# A minibinder against a folate-pathway pyrophosphokinase

A valine stands out at this site, a greasy side chain on a helix amid glutamates and arginines. It belongs to the target, 2-amino-4-hydroxy-6-hydroxymethyldihydropteridine pyrophosphokinase from Cytophagales, and it faces a helical minibinder of 83 residues.

Target sequence: MTGIYLLLGTNLGNKTKNLEKVIELLVANRVAIRRESSIYETAAWGIEDQPSFLNQVIEIETSRTPEKLLELLQQIESNMGRVKKIKWGERLIDIDILYFGDTIVDQEKLKIPHPEIQNRRFTLEPMVEIIPELVHPVLSLSQSEMLRACEDKLEVKHYEPVI

Starting binder: SVFEENSKILVEVRKKYRELAEIAKKDPEAKAIAKEIRALYKEYKKLVKKGKHNIGYQKKQQVVLKKMYKILKKALKKFRKQQ

Structure prediction before any mutation:
């Protein structure tokens, strides 16, 4: 099955290594990586001393169903650990399913396409980089059209890792 | 498939590069090799962008990935002996 897009996000620890570890664990579980976007950084602001986020979109290929893919992704997140020093459940890594081909899933624990795609510049920028013409199966807008209409003002800039 | 092979090679290339990059902090020869790998990685990314999932470009991507892997494997074998 093709046309599967994941959003990776991290703001704790060695952020680049966290993104690479997700890809390593996916490959170890027979998930092929078809394409990777660049990594994007949202600037850390203000006095809250919050570290910046790194986000990356990857296109994958797998024989798993959406539910089985979610199960694997949750296992990977758990394997990489969750930092629970604060009640808000901070994580080293977040992995979201953005699209699963043209499939629409509307379950309490699983929504595909992801309900916030059109509202998040840190999602739309990497999506436009790798597949600007992909049409959202519910909204009937391309990734480019959604980015152009996006009201999110959060600055998103290209992050250039060494490799 | 070629996608599966390329995914596995890329994972190994990144792991070996991270090891080399640590050595490169203090070793000029390792630093020069790391620079060569970064140049090949940029070539790889250009082929990925151009390919848009075209099978022919996937094989070209594999050639570059295998070159990176070979260079890294040889370099790490040398530097591990020096430790």
């Amino acid at each position: 099955m093709t046309g599967i897009y994941l959003l990776l996000g991290t703001n704790l620890g060695n952020k680049t290594k966290n993104l690479e570890k997700v890809i390593e664990l996916l490959v170890a579980n027979r998930v092929a990586i078809r394409r990777e976007s660049s990594i994007y950084e949202t600037a850390a602001w203000g006095i809250e001393d919050q570290p910046s986020f790194l986000n990356q979109v990857i296109e994958i290929e797998t024989s798993r169903t959406p539910e089985k893919l979610l199960e694997l992704l949750q296992q990977i997140e758990s394997n990489m650990g969750r930092v629970k020093k604060i009640k808000w459940g901070e994580r080293l890594i977040d992995i979201d399913i953005l699209y699963f081909g043209d499939t629409i899933v509307d379950q309490e624990k699983l929504k595909i396409p992801h309900p916030e795609i059109q509202n998040r510049r840190f999602t739309l920028e990497p999506m436009v980089e790798i597949i600007p013409e992909l049409v959202h199966p519910v909204l009937s807008l391309s990734q480019s059209e959604m980015l152009r209409a996006c009201e999110d003002k959060l600055e998103v800039k290209h992050y250039e890792p060494v490799i | 498939s070629v996608f599966e092979e390329n995914s596995k090679i890329l994972v190994e290339v990144r792991k070996k590069y991270r090891e080399l990059a640590e050595i490169a902090k203090k070793d000029p020869e390792a630093k020069a090799i790391a620079k060569e790998i970064r140049a090949l990685y940029k070539e790889y990314k250009k082929l990925v962008k151009k390919g848009k999932h075209n099978i022919g470009y996937q094989k070209k991507q594999q050639v570059v990935l295998k070159k990176m892997y070979k260079i890294l494997k040889k370099a790490l074998k040398k530097f591990r002996k020096q430790q």

All structures and outcomes here are computed from models of the interface, not measured. Each mutant carries a change in the binder and is compared with the parent, the best design up to that point.

## The far end of helix 1

The binder's Arg18 forms a salt bridge with target Glu20 and a hydrogen bond to the backbone of target Ile163. Arg18Met would impair predicted recognition of the target: true or false?

Result: True, recognition is predicted to suffer. Met18 only grazes Glu20, although binder Lys52 gains a backbone hydrogen bond to target Arg34. The likely cost is the loss of polar contact with the glutamate, which a greasy side chain cannot replace.

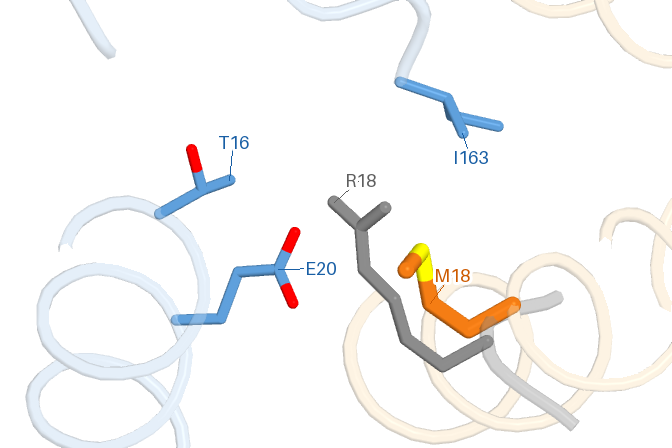
Arg18Met, with the old side chain in gray, the new one in orange, and target Thr16, Glu20 and Ile163 in blue. The close-ups each come from a single predicted structure, whose polar contacts are dashed; some don't hold up in repeat predictions, and the text doesn't count them.

Arg18Gln replaces the same partner of target Glu20 and Ile163 with a neutral amide. How would you describe its predicted impact on binding?

Result: Strongly negative, most likely. The mutant cannot be placed reliably on the target, so its contacts are unknown. Glutamine may fail to engage Glu20, but why it fares so badly is unclear.

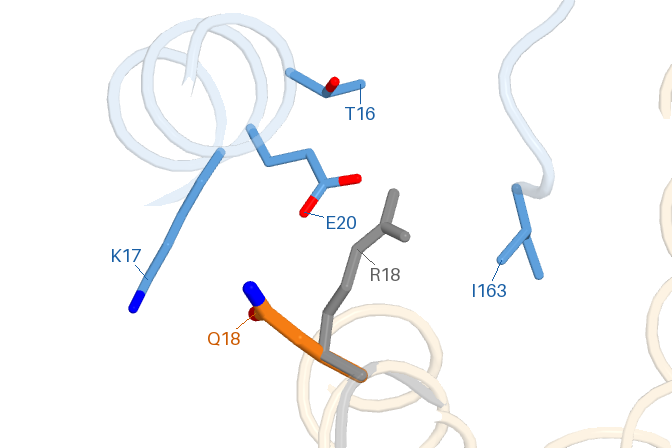
Arg18Gln laid onto the parent's pose, near target Thr16, Lys17, Glu20 and Ile163.

## Helix 2

The binder's Tyr44 has no consistent contact with the target. How would Tyr44Gln change the modelled interaction?

Result: It is predicted to strengthen it, and this mutant becomes the parent. Gln44 makes no lasting contact either. Elsewhere, binder Lys52 gains a salt bridge with target Glu133, and binder Arg18 loses its hydrogen bond to target Ile163. The effect may be indirect, as the contacts offer no clear explanation.

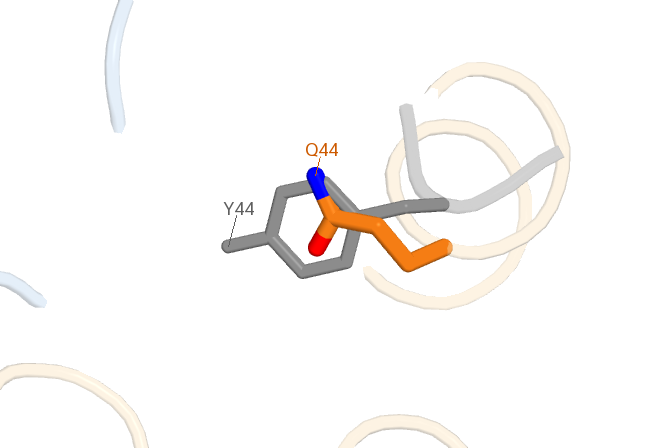
Tyr44Gln, with no target residue close enough to be drawn.

## The start of helix 1

The binder's Phe3 rests against Arg34 on a target strand. Should you worry that Phe3Asn might wreck binding?

Result: No, it seems to leave predicted binding alone, and the parent stays. Asn3 still lies against Arg34 and hydrogen-bonds to it and to target Glu61. Binder Tyr41 and Lys52 gain hydrogen bonds, while packing against target Val162 and Arg35 is lost. The gains and losses plausibly cancel.

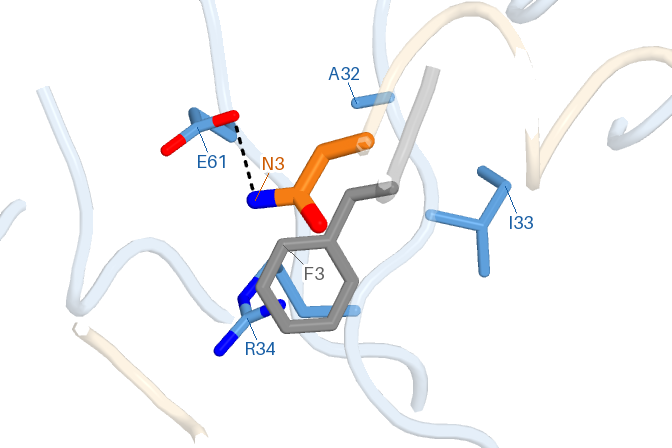
Phe3Asn beside target Ala32, Ile33, Arg34 and Glu61.

Phe3Leu trades the ring on target Arg34 for a branched aliphatic side chain. Would it be likely to compromise the binder's hold?

Result: Unlikely; the hold is predicted to tighten, and Leu3 is carried forward. It nestles against target Ala32, Arg34 and Glu61, which suggests that it fits this surface better than a flat ring. Binder His53 also engages Arg34, while binder Lys52 leaves the like-charged target Arg35, and both shifts may help.

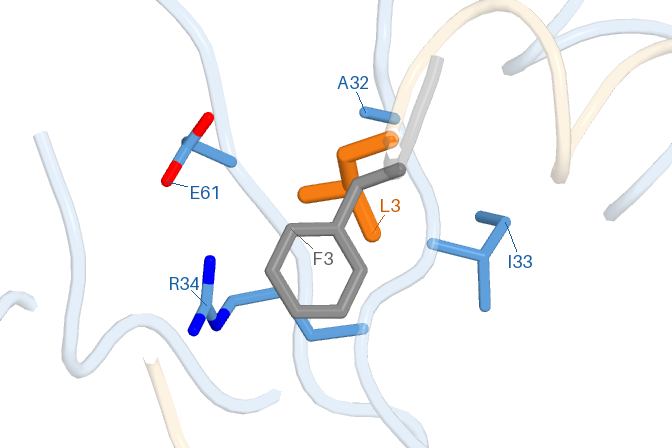
Phe3Leu beside target Ala32, Ile33, Arg34 and Glu61.

Consider Leu3Arg, which replaces the leucine touching target Ala32, Arg34 and Glu61. Does it raise, lower or preserve predicted binding?

Result: It lowers predicted binding sharply. Arg3 keeps those neighbours and adds a salt bridge with Glu61, but it also brings positive charge close to Arg34. That repulsion probably outweighs the new pairing.

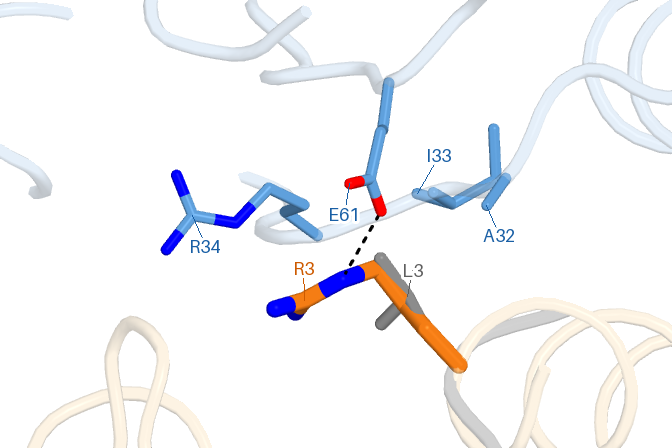
Leu3Arg beside target Ala32, Ile33, Arg34 and Glu61.

## Helix 1 around the target's valine

The binder's Ser7 touches target Val27 and hydrogen-bonds to the backbone of target Ile33. Ser7Asp would impair predicted recognition: true or false?

Result: True, and the predicted loss is large. Asp7 keeps the hydrogen bond and touches both Val27 and Ile33, but binder Leu3 loses contact with target Glu61, as does binder Val48 with target Arg35. A larger, charged group in this close space probably unsettles the surrounding fit.

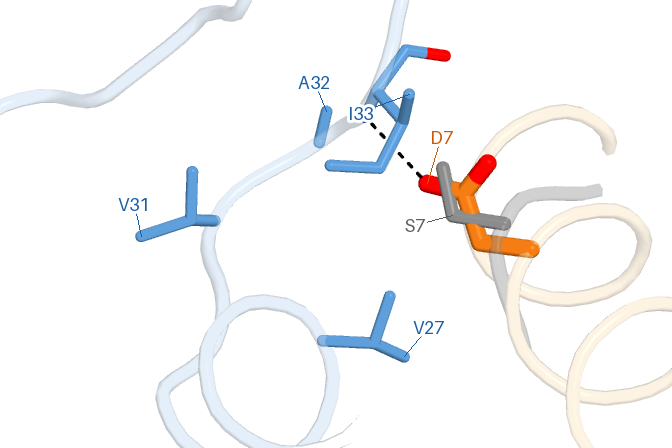
Ser7Asp among target Val27, Val31, Ala32 and Ile33.

The binder's Val11 sits against target Glu24 and Val27. How would you describe the predicted impact of Val11Asn on binding?

Result: Very negative, most likely. No dependable bound arrangement emerges from the modelling. A polar amide is presumably a poor substitute for a compact hydrophobic group next to the target's valine.

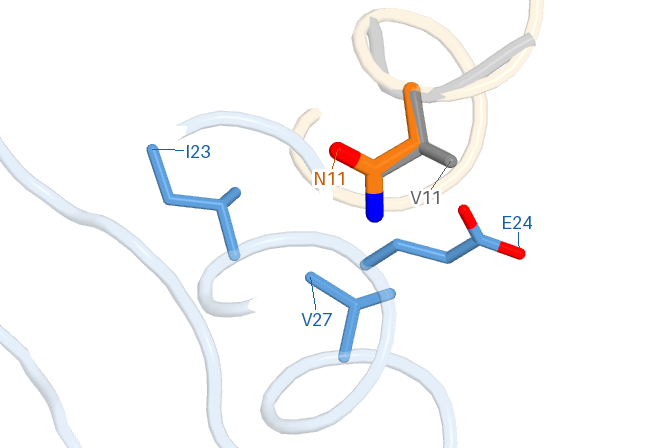
Val11Asn laid onto the parent's pose, near target Ile23, Glu24 and Val27.

The binder's Leu10 only brushes target Glu36. How would Leu10Asp change the modelled interaction?

Result: It is predicted to weaken it greatly. Asp10 puts negative charge beside Glu36, and binder Lys52 again lies against the positive target Arg35. Repulsion is the likely cause, perhaps compounded by aspartate's low preference for helices. Even a marginal position can be sensitive to nearby charge.

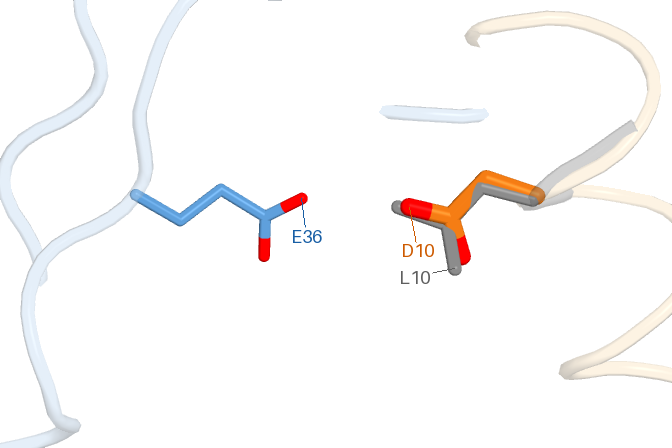
Leu10Asp beside target Glu36.

The binder's Glu4 forms a salt bridge with target Arg30. Is there reason to fear that Glu4His might ruin binding?

Result: No, predicted binding is about the same, and the parent keeps Glu4. His4 leans on target Arg30 and Ala32 and hydrogen-bonds to the backbone of target Val27. Either these contacts compensate or the salt bridge contributes little.

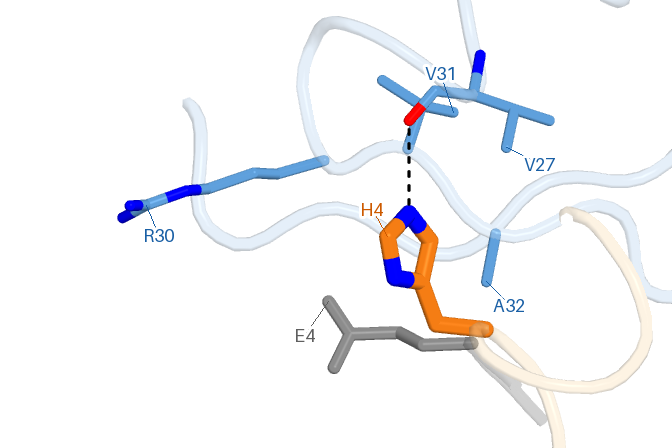
Glu4His near target Val27, Arg30, Val31 and Ala32.

## The loop after helix 2

The binder's Lys52 makes a backbone hydrogen bond to target Arg34. Would Lys52Ala be likely to compromise the hold on the target?

Result: Unlikely; the computed hold tightens, and this mutant becomes the parent. Ala52 keeps the hydrogen bond and settles against target Arg34 and Arg35. Binder His53 gains a hydrogen bond to target Glu59, though binder Tyr17 loses touch with target Val162. Removing a long, positive side chain probably lets the loop approach the arginines.

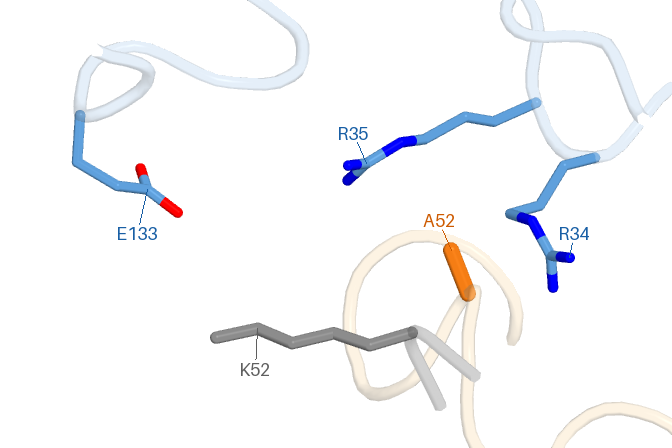
Lys52Ala near target Arg34, Arg35 and Glu133.

## Along the length of helix 1

Consider Ser7Met, at the serine that now touches target Val27 and Ile33 and hydrogen-bonds to the latter's backbone. Does it raise, lower or preserve predicted binding?

Result: It lowers predicted binding by a wide margin, and the mutant's placement is uncertain. Methionine's side chain cannot supply serine's hydrogen bond and is probably too long for the space.

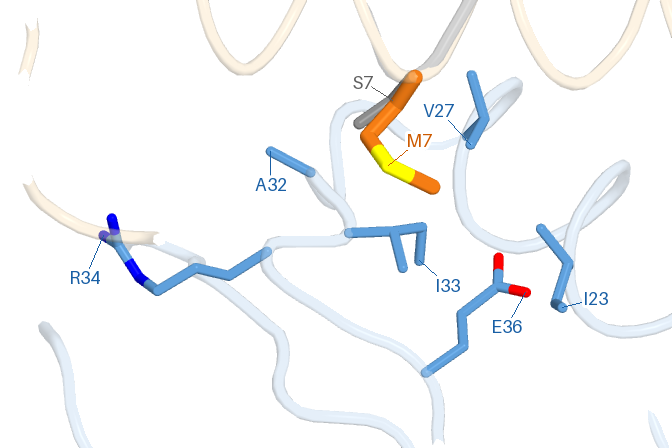
Ser7Met laid onto the parent's pose, with target residues including Ile23, Val27 and Ile33.

Ser7Glu puts a flexible acid where the serine meets target Val27 and Ile33. It would impair predicted recognition: true or false?

Result: True, recognition is expected to be far poorer. The models give no trustworthy complex to inspect. Crowding and the cost of burying a charge are both plausible reasons.

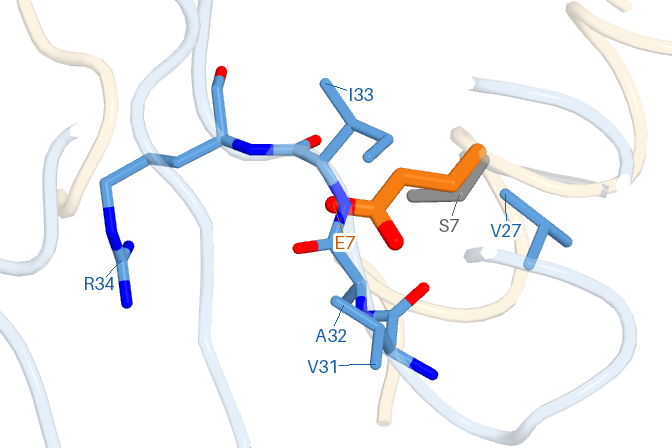
Ser7Glu laid onto the parent's pose, with target residues including Val27, Ile33 and Arg34.

The binder's Val13 makes only glancing contact with target Ile163. How would you describe the predicted impact of Val13Lys on binding?

Result: Negligible, most likely, and the change is not kept. Lys13 also just skims Ile163. Binder Arg14 shifts from target Ile163 to Val162, and binder Val11 reaches target Ile23, while the binder's Glu4 salt bridge and Ala52 hydrogen bond disappear. This edge position seems to have room for a lysine.

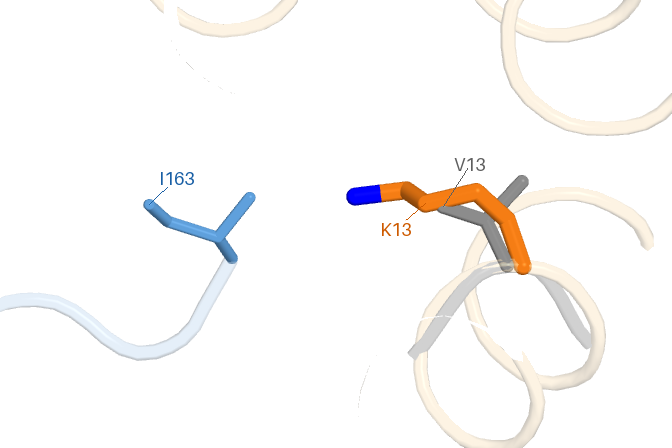
Val13Lys beside target Ile163.

In this parent, binder Arg18 lies along target Lys17 and forms a salt bridge with target Glu20. How would Arg18His change the modelled interaction?

Result: The prediction is for little change, so Arg18 stays. His18 touches Glu20 and hydrogen-bonds to it, while binder Tyr17 and Arg38 pick up target Val162. A well-placed polar contact to Glu20 may suffice without a salt bridge. The methionine and glutamine mutants have a different parent, however, so the comparison is loose.

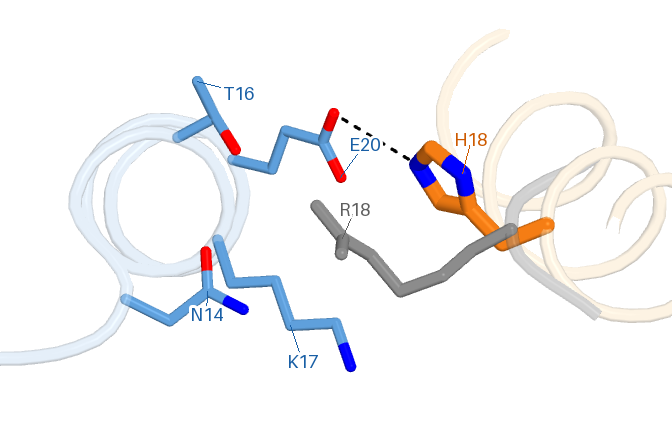
Arg18His near target Asn14, Thr16, Lys17 and Glu20.

Val11Tyr places an aromatic ring where the binder's valine meets target Glu24 and Val27. Should you worry about binding?

Result: Yes, binding is predicted to worsen greatly. Tyr11 touches and hydrogen-bonds to Glu24 but gives up Val27. Binder Lys15 loses its packing and salt bridge with Glu24, and binder Leu3 slips off target Ile33. The ring appears too bulky, disrupting more than it adds.

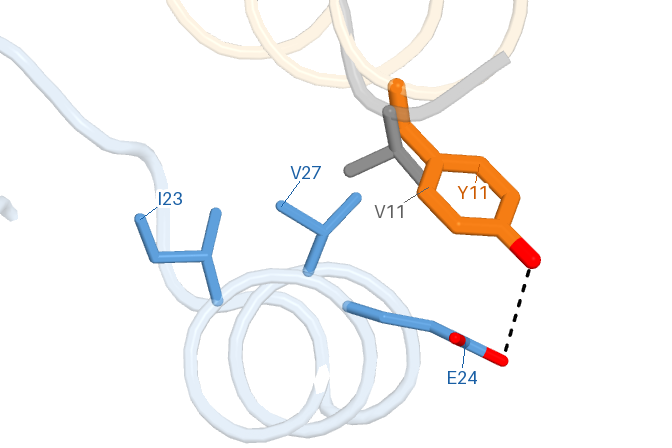
Val11Tyr beside target Ile23, Glu24 and Val27.

Ser7Phe sets a hydrophobic ring in place of the serine lodged against target Val27 and Ile33. Would it be likely to compromise the binder's hold?

Result: Yes, the predicted hold is severely compromised, and no convincing bound position is found. Since acidic, aliphatic and aromatic replacements all fare badly here, their greater size is the simplest shared explanation.

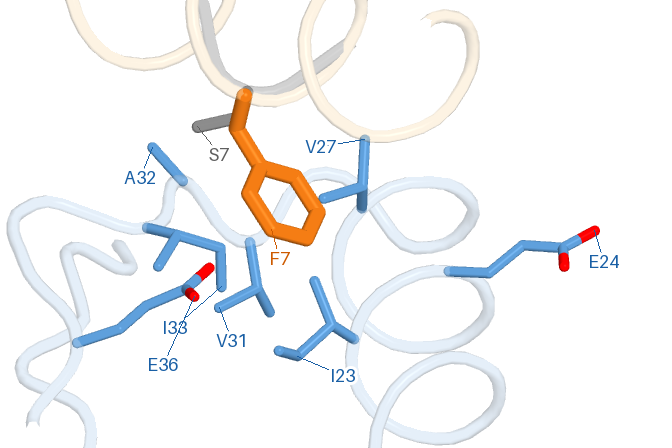
Ser7Phe laid onto the parent's pose, with target residues including Ile23, Val27 and Ile33.

Consider Glu4Asp, which shortens the acid paired with target Arg30. Does it raise, lower or preserve predicted binding?

Result: It roughly preserves predicted binding, and the parent stands. Asp4 loses the salt bridge and scarcely reaches target Ala32, while binder Leu3 loses contact with target Ile33. Together with Glu4His, this suggests that the bridge to Arg30 is dispensable.

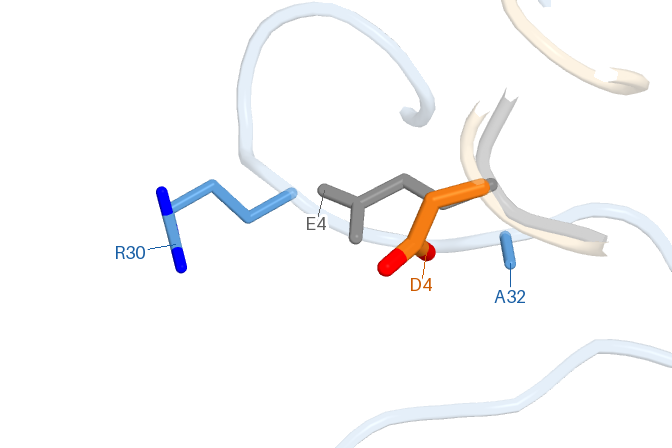
Glu4Asp near target Arg30 and Ala32.

## The whole interface

The best design overall carries Phe3Leu + Tyr44Gln + Lys52Ala. It is predicted to bind far better than the starting design, and its interface is modelled with confidence.

Final binder: SVLEENSKILVEVRKKYRELAEIAKKDPEAKAIAKEIRALYKEQKKLVKKGAHNIGYQKKQQVVLKKMYKILKKALKKFRKQQ

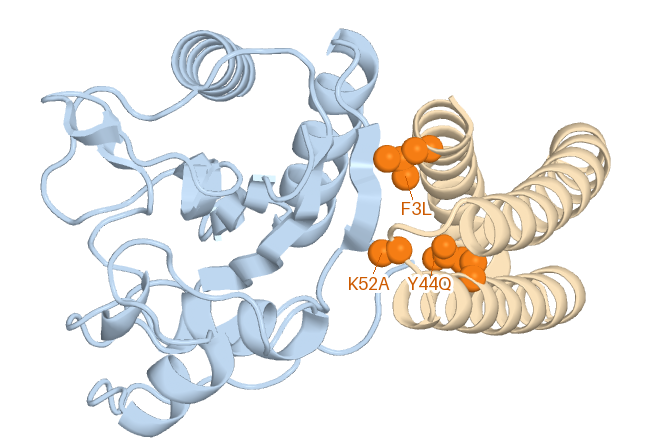
The final complex, with the target in pale blue, the binder in pale orange, and the side chains of binder Leu3, Gln44 and Ala52 as orange spheres.

The predictions favor a close fit between helix 1 and the target surface around Val27. Binder position 7 calls for a small serine that can hydrogen-bond to the backbone of target Ile33, and position 11 for a compact hydrophobic residue such as valine. Beside target Arg34 and Arg35, uncharged side chains do best: leucine at binder position 3 and alanine at 52.

Around this core, the models retain binder Arg14 and Lys15 opposite target Glu36 and Glu24, though neither is varied directly. They favor arginine or histidine at binder position 18 as a polar partner for target Glu20. Binder positions 4 and 13 tolerate the changes tried, and glutamine is preferred to tyrosine at 44 for no evident reason.

The predictions argue against larger side chains at binder position 7, polar or bulky ones at 11, and methionine or glutamine at 18. They also disfavor like charges across the interface, whether positive near target Arg34 and Arg35 or negative near target Glu36.